The target is a plant-specific transcription factor of the YABBY family, from Mesangiospermae.

Target sequence, possibly a single domain: MIYCHNYNHVIPCLHCHPHSYIRMVQHLIERCLLLYMNRQQCVKALAKYASIRPCITITVWRELEKENKDFFEAYFQALSLQAFYGHI

Starting antibody Fv, numbered sequentially along each chain: VH: QVQLVQSGAEVKKPGASVKVSCKASGYTFTDHAIEWVRQAPRQGLEWMGEIFLVLDLARLNQKFKDRVTMTRDTSTSTVYMELSSLRSEDTAVYYCARPLFFGDPEYWGQGTLVTVSS VL: DIVMTQTPLSLSVTPGQPASISCRSSQSLDDPENFADLYWYLHKPGQPPQLLIYEISNRESGVPDRFSGSGSGTDFTLKISRVEAEDVGVYYCMQDSVTSNTFGGGTKVEIK

Modelled complex:
């Protein structure tokens, strides 16, 4: 895991460019949703592939849930059905 | 049904680059990652990195000191691994694989022999 | 990087007898911040590697139930309850974490 700690960093980081950083995190979460990933899977993926701290991903995910309740209710219902009928 | 077909064997000189392809079929290409693993003669397996296709982001083994690049071409369902500044110790069989994901099984390419000799 | 150390380096087994392979990590795989997982692979001559066990103890599709994995922390074990001729090859553990993936050095299994 890599913390953003750059004072004059050109790429987005939470310290220097909070708005751009949060938009990047939201964009990456939305791409994870295309694969029917739950929050923990998404937190793991963003930590591994984008070096995003879990607490940030969780926070942005929760804000997305608040702003899109109907979508996320349908989304989690679809995840439950996929897990149930897709028996491993 | 799921298949990963790799490009053919290559012979290179030290200092050159090699670009190995891995063409995927039998599944939705962007739903998975592709990883690269190599094995030098008489050595163990070594992880080189992987690319998570939906994110278009790669995780790379730091051992390669920025010599490796992984890219995708969604129009041909193909992933590329490019290794630059080749050394004799880069002689190996290079495998691509689709890692296990959300219950979907892992699949491997057939391997590509890259020989680096002066 | 997390170093994975396998023992033994090689193992010669009478058919039908059990085999046990150990894998030790240089740091605990239980750290929640690393998102680490433990895998076992079999690499047979002339074939690509084959995933056997994921997430310490789960068998991949098509893997016989004579293969089982266990462990936690830094100590992990692959067991083969009854070794068969088709089980010959080199076994690898691998850890998958936030920073990188690393293979163990391998354990060669042969039939006596």
């Amino acid at each position: 895991m890599i913390y953003c700690h750059n004072y004059n960093h050109v790429i987005p980081c939470l310290h220097c460019h909070p708005h751009s950083y949060i938009r990047m995190v939201q964009h990456l979460i939305e791409r994870c949703l295309l694969l029917y990933m739950n929050r923990q899977q998404c937190v793991k993926a963003l930590a591994k592939y984008a070096s995003i701290r879990p607490c940030i991903t969780i926070t942005v995910w929760r804000e997305l849930e608040k702003e899109n309740k109907d979508f996320f209710e349908a989304y989690f219902q679809a995840l439950s059905l996929q897990a149930f009928y897709g028996h491993i | 049904q799921v298949q990963l077909v790799q490009s053919g064997a290559e012979v290179k000189k030290p200092g050159a680059s090699v670009k190995v392809s891995c063409k995927a079929s039998g599944y939705t290409f962007t739903d998975h990652a592709i990883e690269w693993v190599r094995q030098a003669p008489r050595q163990g397996l070594e992880w080189m990195g992987e690319i998570f296709l939906v994110l278009d982001l790669a995780r790379l083994n730091q051992k390669f000191k920025d010599r490796v690049t992984m890219t995708r071409d969604t129009s041909t369902s193909t992933v590329y691994m490019e290794l630059s500044s080749l050394r004799s110790e880069d002689t190996a069989v290079y495998y691509c694989a689709r890692p296990l994901f959300f219950g979907d099984p892992e699949y491997w390419g057939q391997g590509t022999l890259v020989t680096v000799s002066s | 990087d997390i170093v994975m150390t396998q023992t033994p380096l090689s193992l010669s087994v009478t058919p039908g007898q059990p085999a046990s392979i150990s894998c030790r990590s240089s740091q605990s795989l239980d750290d929640p911040e690393n998102f680490a997982d433990l895998y076992w692979y079999l690499h047979k001559p002339g074939q690509p590697p084959q995933l056997l066990i994921y997430e310490i103890s789960n068998r991949e599709s098509g893997v016989p139930d004579r293969f089982s994995g266990s462990g936690s922390g830094t100590d992990f074990t692959l067991k083969i309850s009854r070794v068969e001729a088709e089980d010959v090859g080199v076994y690898y553990c691998m850890q998958d974490s936030v920073t990188s993936n690393t293979f163990g050095g391998g354990t060669k299994v042969e039939i006596k």

All structures and outcomes here are computed predictions, and none was measured in a lab.

## Round 1: heavy-chain V54->I

Heavy-chain V54, in CDR-H2, rests against target R31 and L35 and makes a backbone hydrogen bond to R31. Isoleucine here is predicted to be beneficial, and this variant becomes the reference, the design on which further mutations are built and judged. The contacts are unchanged, so the extra carbon may simply fill the same space more snugly.

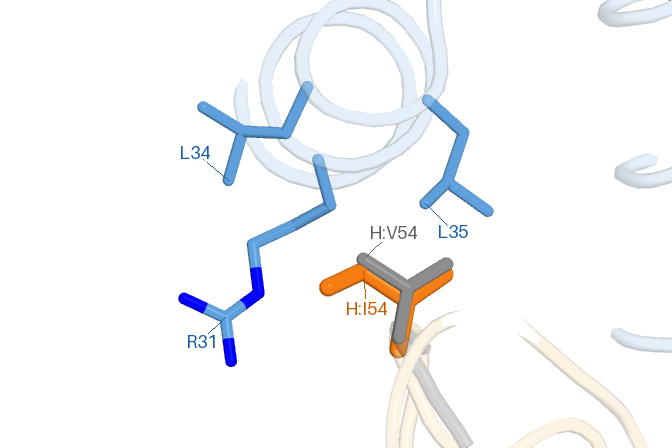
Heavy-chain V54->I, with the old side chain in gray, the new one in orange, and target R31, L34 and L35 in blue. These views use one predicted model apiece and draw its polar contacts as dashes; the description keeps to bonds found in a majority of the models.

## Round 2: heavy-chain L57->F

In the same loop, L57 touches target L28, Y49 and A50. With phenylalanine, the design is predicted to bind more weakly, so leucine stays. The ring keeps those partners and adds target N6 and I11, while heavy-chain F101 reaches target M37. These contacts do not explain the loss: touching more is not necessarily fitting better.

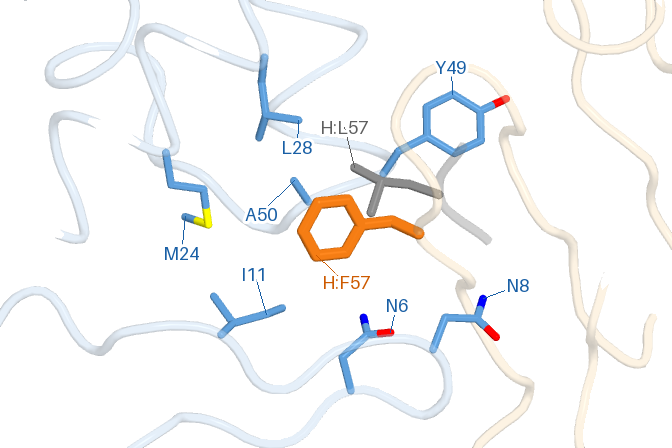
Heavy-chain L57->F among target N6, I11, L28, Y49 and A50.

## Round 3: light-chain F35->D

Light-chain F35, in CDR-L1, lies against target K44, A47 and P54. Aspartate is predicted to be deleterious and is not kept. It forms a salt bridge with K44 but loses A47 and P54. The charge pair probably cannot repay the loss of the ring's nonpolar contact.

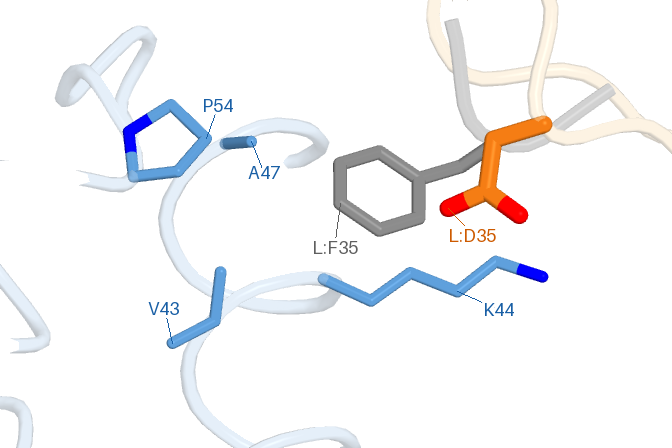
Light-chain F35->D beside target V43, K44, A47 and P54.

## Round 4: light-chain F35->P

Proline now replaces the same ring over target K44, A47 and P54. This variant is expected to be a far weaker binder, and F35 stays. No reliable bound arrangement emerges, so there are no new contacts to inspect. Proline may both remove useful surface and distort the loop.

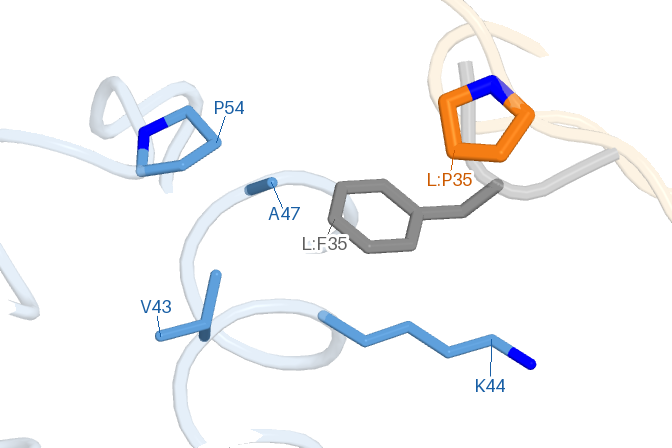
Light-chain F35->P laid onto the reference pose, with target V43, K44, A47 and P54.

## Round 5: heavy-chain L55->F

Back in CDR-H2, L55 contacts target L28 and R31. The phenylalanine variant is predicted to bind more tightly and becomes the reference.

F55 keeps both partners and extends to target C32, A45, L46 and Y49. Heavy-chain I54 also gains target L34, and heavy-chain F101 gains target M37. The ring appears to fill a largely hydrophobic recess among helical residues that leucine only partly occupies.

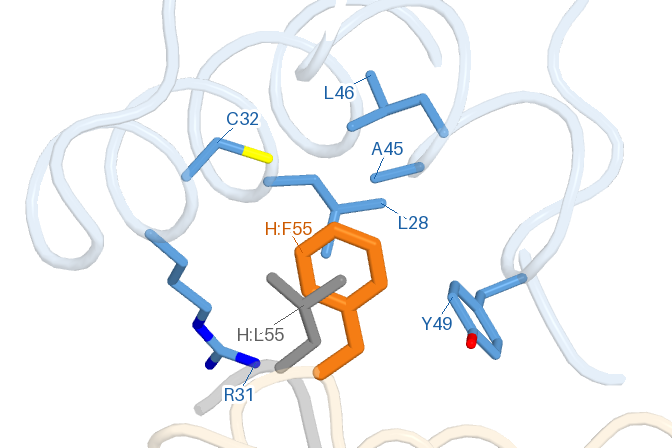
Heavy-chain L55->F among target L28, R31, C32, A45, L46 and Y49.

## Round 6: heavy-chain F52->P

F52, also in CDR-H2, sits against target L35, M37 and Y49. Proline is predicted to be strongly deleterious and is dropped. The antibody can no longer be placed on the target with confidence. Losing the ring and constraining the backbone could both contribute.

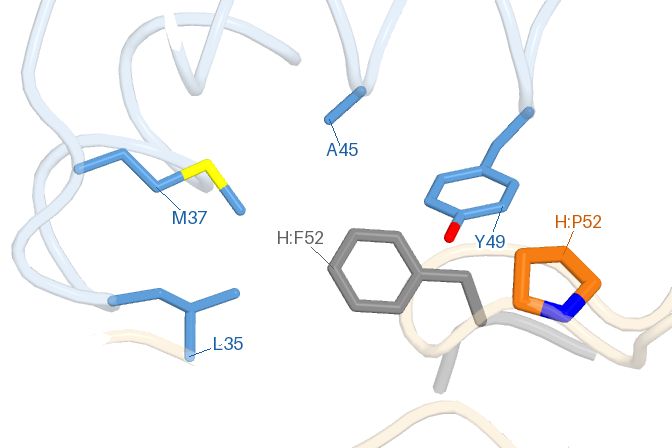
Heavy-chain F52->P with target L35, M37, A45 and Y49.

## Round 7: heavy-chain F52->I

Isoleucine puts a branched hydrophobic side chain where F52 meets target L35, M37 and Y49. The design is predicted to bind much more weakly, leaving the reference unchanged.

I52 reaches only Y49, and heavy-chain I54 loses its backbone hydrogen bond to target R31, although light-chain D37 gains a salt bridge to target K44. Hydrophobicity alone seems insufficient, perhaps because shape here affects how the loop sits.

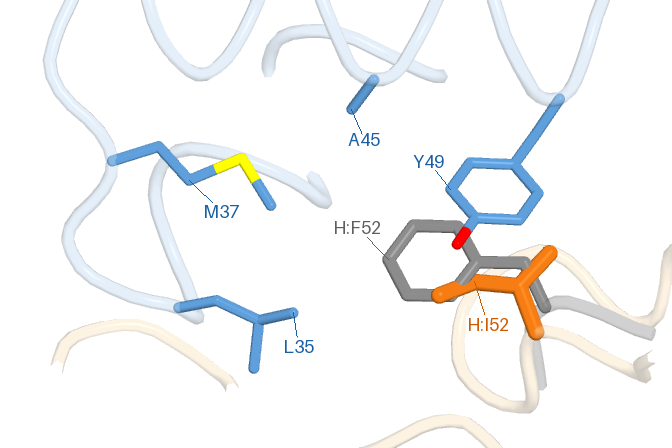
Heavy-chain F52->I with target L35, M37, A45 and Y49.

## Round 8: heavy-chain F52->S

Small, polar serine next replaces the ring that touches target L35, M37 and Y49. A far weaker binder is expected, so F52 remains.

Only the Y49 contact survives at this position. Heavy-chain I54 stops packing against target R31 and L34, and heavy-chain R59 leaves Y49, while light-chain D37 again pairs with target K44. The disturbance seems to spread along CDR-H2.

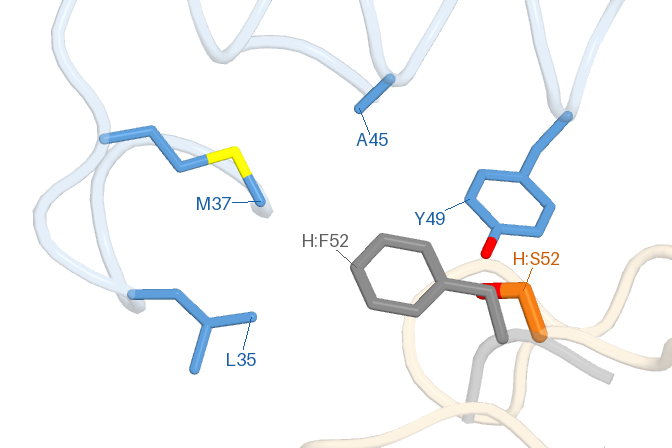
Heavy-chain F52->S with target L35, M37, A45 and Y49.

## Round 9: heavy-chain I54->E

I54 now touches target R31, L34 and L35 and has its backbone hydrogen bond to R31. Glutamate is predicted to be deleterious and is not carried forward.

E54 forms a salt bridge with R31 but loses the backbone bond and L34, and heavy-chain F101 loses L35. As in round 3, a complementary charge seems a poor trade for a close nonpolar fit.

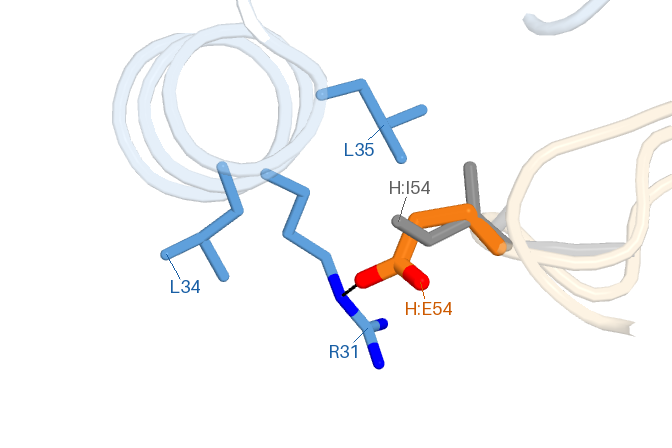
Heavy-chain I54->E beside target R31, L34 and L35.

## Round 10: light-chain D96->L

Light-chain D96, in CDR-L3, forms a salt bridge with target K48. With leucine, the antibody is predicted to bind far more weakly, and aspartate stays. The modelled complex is too uncertain to read. Leucine offers neither charge nor side-chain hydrogen bonding, which probably suits this lysine-bearing surface poorly.

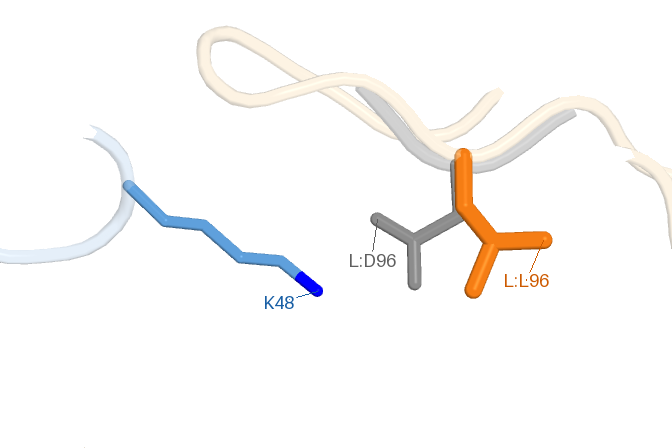
Light-chain D96->L laid onto the reference pose, with target K48.

## Round 11: light-chain V98->I

Nearby in CDR-L3, V98 contacts target A47 and K48. The mutation to isoleucine is predicted to be neutral, and the reference keeps valine. I98 holds K48 but loses A47, suggesting that a little extra bulk is tolerated without adding anything useful.

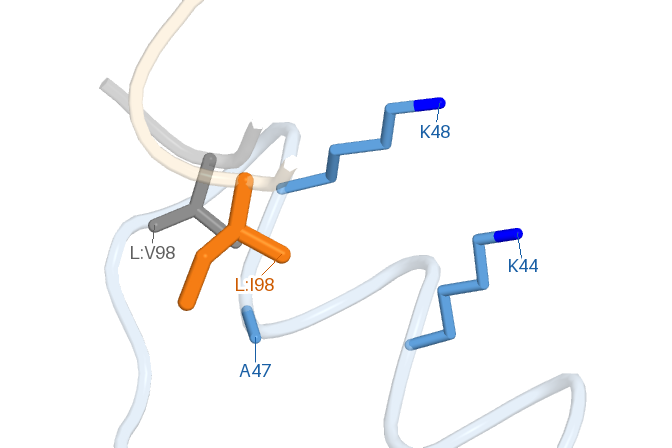
Light-chain V98->I beside target K44, A47 and K48.

## Round 12: heavy-chain I54->V

This mutation restores the starting valine where I54 meets target R31, L34 and L35, now with heavy-chain F55 next door. The variant is expected to be a weaker binder, so I54 stays. Valine keeps R31, L35 and the backbone hydrogen bond but misses L34. In agreement with round 1, the longer hydrophobic side chain appears to fit better.

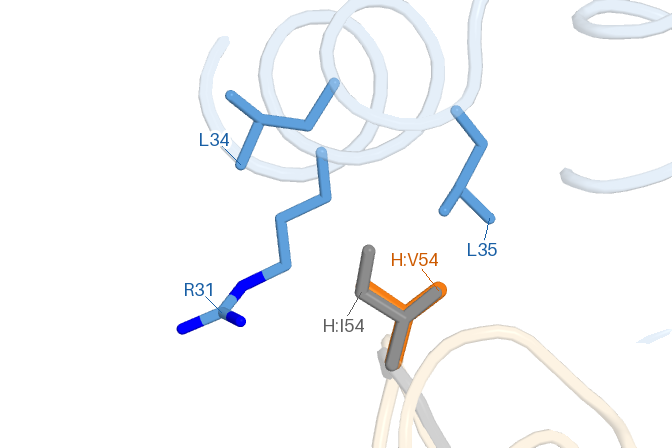
Heavy-chain I54->V beside target R31, L34 and L35.

## Round 13: heavy-chain F52->I / light-chain F35->W

Heavy-chain F52 contacts target L35, M37 and Y49, while light-chain F35 contacts target K44, A47 and P54. Changing them to isoleucine and tryptophan is predicted to be strongly deleterious, and neither is kept.

No dependable pose results. Heavy-chain F52->I carries a large predicted penalty alone and could account for this one, so the effect of tryptophan remains unknown.

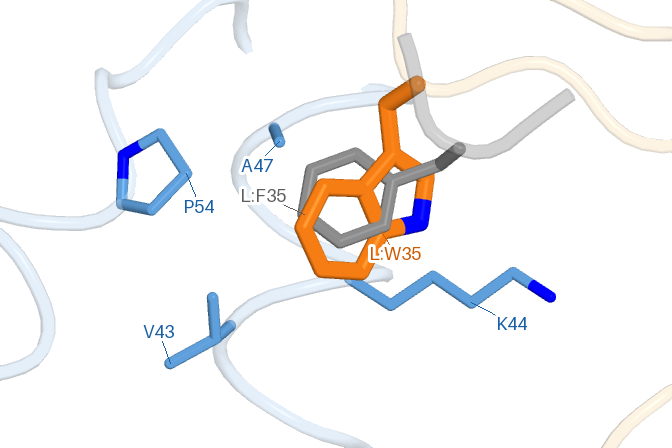
Light-chain F35->W with target V43, K44, A47 and P54.

## Round 14: heavy-chain R59->Q / heavy-chain F102->Y

R59, in CDR-H2, lies against target K48 and Y49, with its positive charge close to that of K48. F102, in CDR-H3, touches target M37 and Q41. With glutamine and tyrosine in their places, the design is expected to be a stronger binder and becomes the reference.

Q59 keeps both partners and hydrogen-bonds to K48, whereas Y102 only grazes target Q41 and A83. Heavy-chain F52 gains target A45, and light-chain F35 gains target Q40 and a backbone hydrogen bond to target K44. Replacing charge repulsion with a hydrogen bond is a plausible reason, but neither mutation is tested alone, so the credit belongs to the pair.

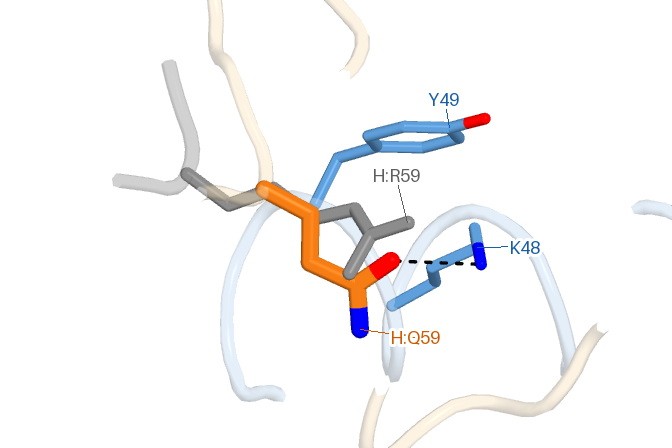
Heavy-chain R59->Q beside target K48 and Y49.

## Round 15: heavy-chain F52->L / light-chain D96->N

Heavy-chain F52 now touches target L35, M37, A45 and Y49. Light-chain D96 forms salt bridges with target K44 and K48 and a backbone hydrogen bond to K44. Substituting leucine and asparagine is predicted to be neutral, and the reference stands.

L52 touches only Y49, which heavy-chain Q59 no longer contacts. N96 loses the salt bridges but keeps the backbone bond and adds a hydrogen bond to K44, so a polar side chain may suffice there.

The contacts do not explain why leucine is tolerated when isoleucine, also touching only Y49, is not. Its different branching may suit the loop, but the accompanying mutation and the newer reference prevent a clean comparison.

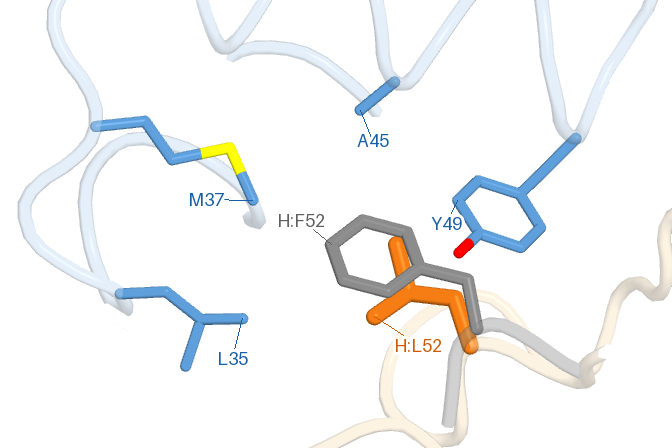
Heavy-chain F52->L with target L35, M37, A45 and Y49.

## Round 16: heavy-chain F101->I

F101, in CDR-H3, rests on target L35 and M37. The isoleucine variant is predicted to bind much more weakly and is set aside.

I101 makes no consistent contact. Heavy-chain F52, I54 and F55 also lose target L35, L34 and R31, respectively. The ring probably provides reach that isoleucine lacks and helps hold CDR-H2 against the target.

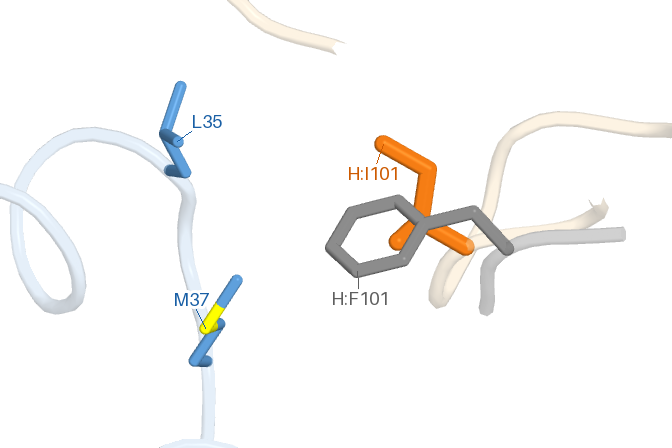
Heavy-chain F101->I beside target L35 and M37.

## Round 17: light-chain V98->W

In the current reference, V98 touches target K44, A47 and K48. Tryptophan is predicted to be deleterious, so valine remains. W98 keeps A47 and K48 but loses K44. Since isoleucine is tolerated in round 11, the much larger indole may exceed the room available.

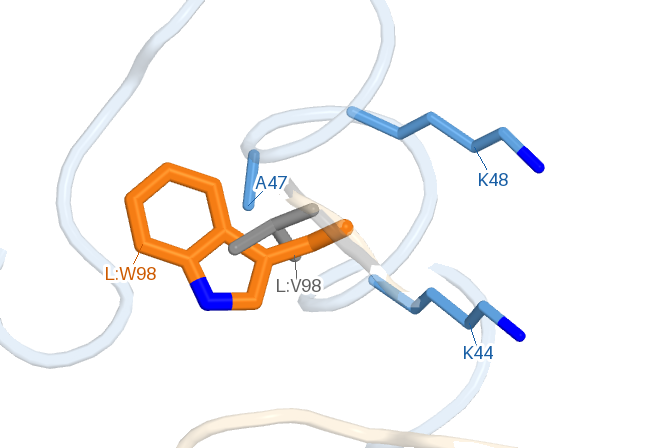
Light-chain V98->W beside target K44, A47 and K48.

## Round 18: light-chain N101->G

Light-chain N101, in CDR-L3, hydrogen-bonds to target K48. With glycine, the design is expected to be a far weaker binder, and the reference holds. G101 has no stable contact, and the antibody adopts a different pose. The lost hydrogen bond, added loop flexibility or both may be responsible.

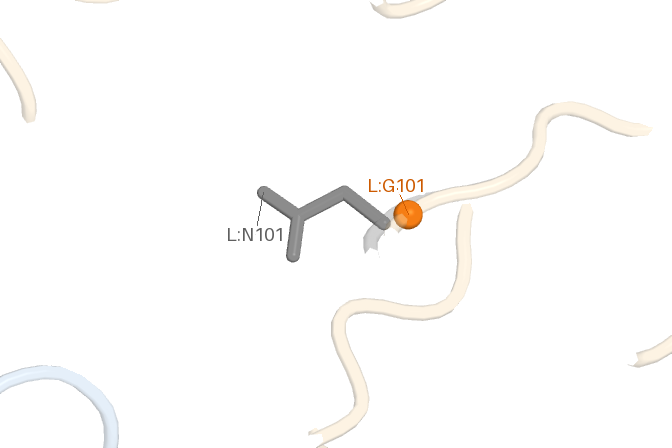
Light-chain N101->G, with the old binder laid onto the new pose and no target residue close enough to draw.

## The best design and what the target favors

The reference from round 14 is the best overall and is predicted to bind far more tightly than the start, with a confidently modelled interface. It carries heavy-chain V54->I / L55->F / R59->Q / F102->Y and an unchanged light chain.

Final sequence: VH: QVQLVQSGAEVKKPGASVKVSCKASGYTFTDHAIEWVRQAPRQGLEWMGEIFLIFDLAQLNQKFKDRVTMTRDTSTSTVYMELSSLRSEDTAVYYCARPLFYGDPEYWGQGTLVTVSS VL: DIVMTQTPLSLSVTPGQPASISCRSSQSLDDPENFADLYWYLHKPGQPPQLLIYEISNRESGVPDRFSGSGSGTDFTLKISRVEAEDVGVYYCMQDSVTSNTFGGGTKVEIK

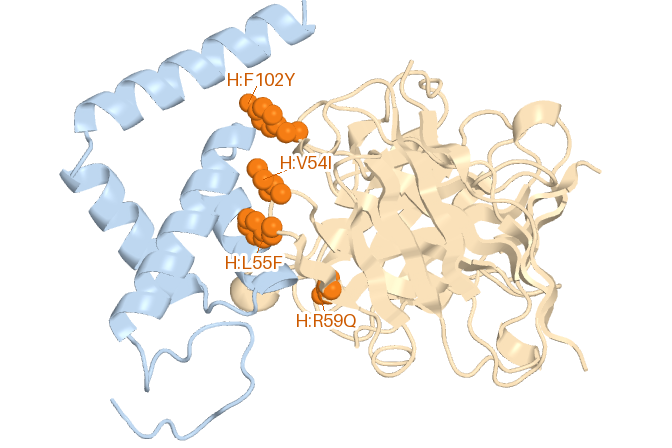
The whole final complex, with the target in pale blue, the binder in pale orange and side chains that differ from the start as orange spheres.

On the heavy chain, the predictions favor well-fitted hydrophobic side chains over the target surface around L28, L35, M37 and Y49. That means phenylalanine at 55 and 101, isoleucine at 54, and leucine rather than phenylalanine at 57. Phenylalanine is the best-supported choice at 52, where proline, isoleucine and serine fare badly and leucine is tolerated in the one combination tried. Glutamine at 59, which avoids a positive charge beside target K48, is favored together with tyrosine at 102.

On the light chain, the predictions favor polar partners for target K44 and K48: aspartate, or possibly asparagine, at 96 and asparagine at 101. Phenylalanine at 35 and a modest aliphatic residue at 98 supply the neighboring nonpolar contact. The changes to avoid are stripping those polar groups, placing proline at light-chain 35 or tryptophan at light-chain 98, and trading hydrophobic fit for a salt bridge at light-chain 35 or heavy-chain 54.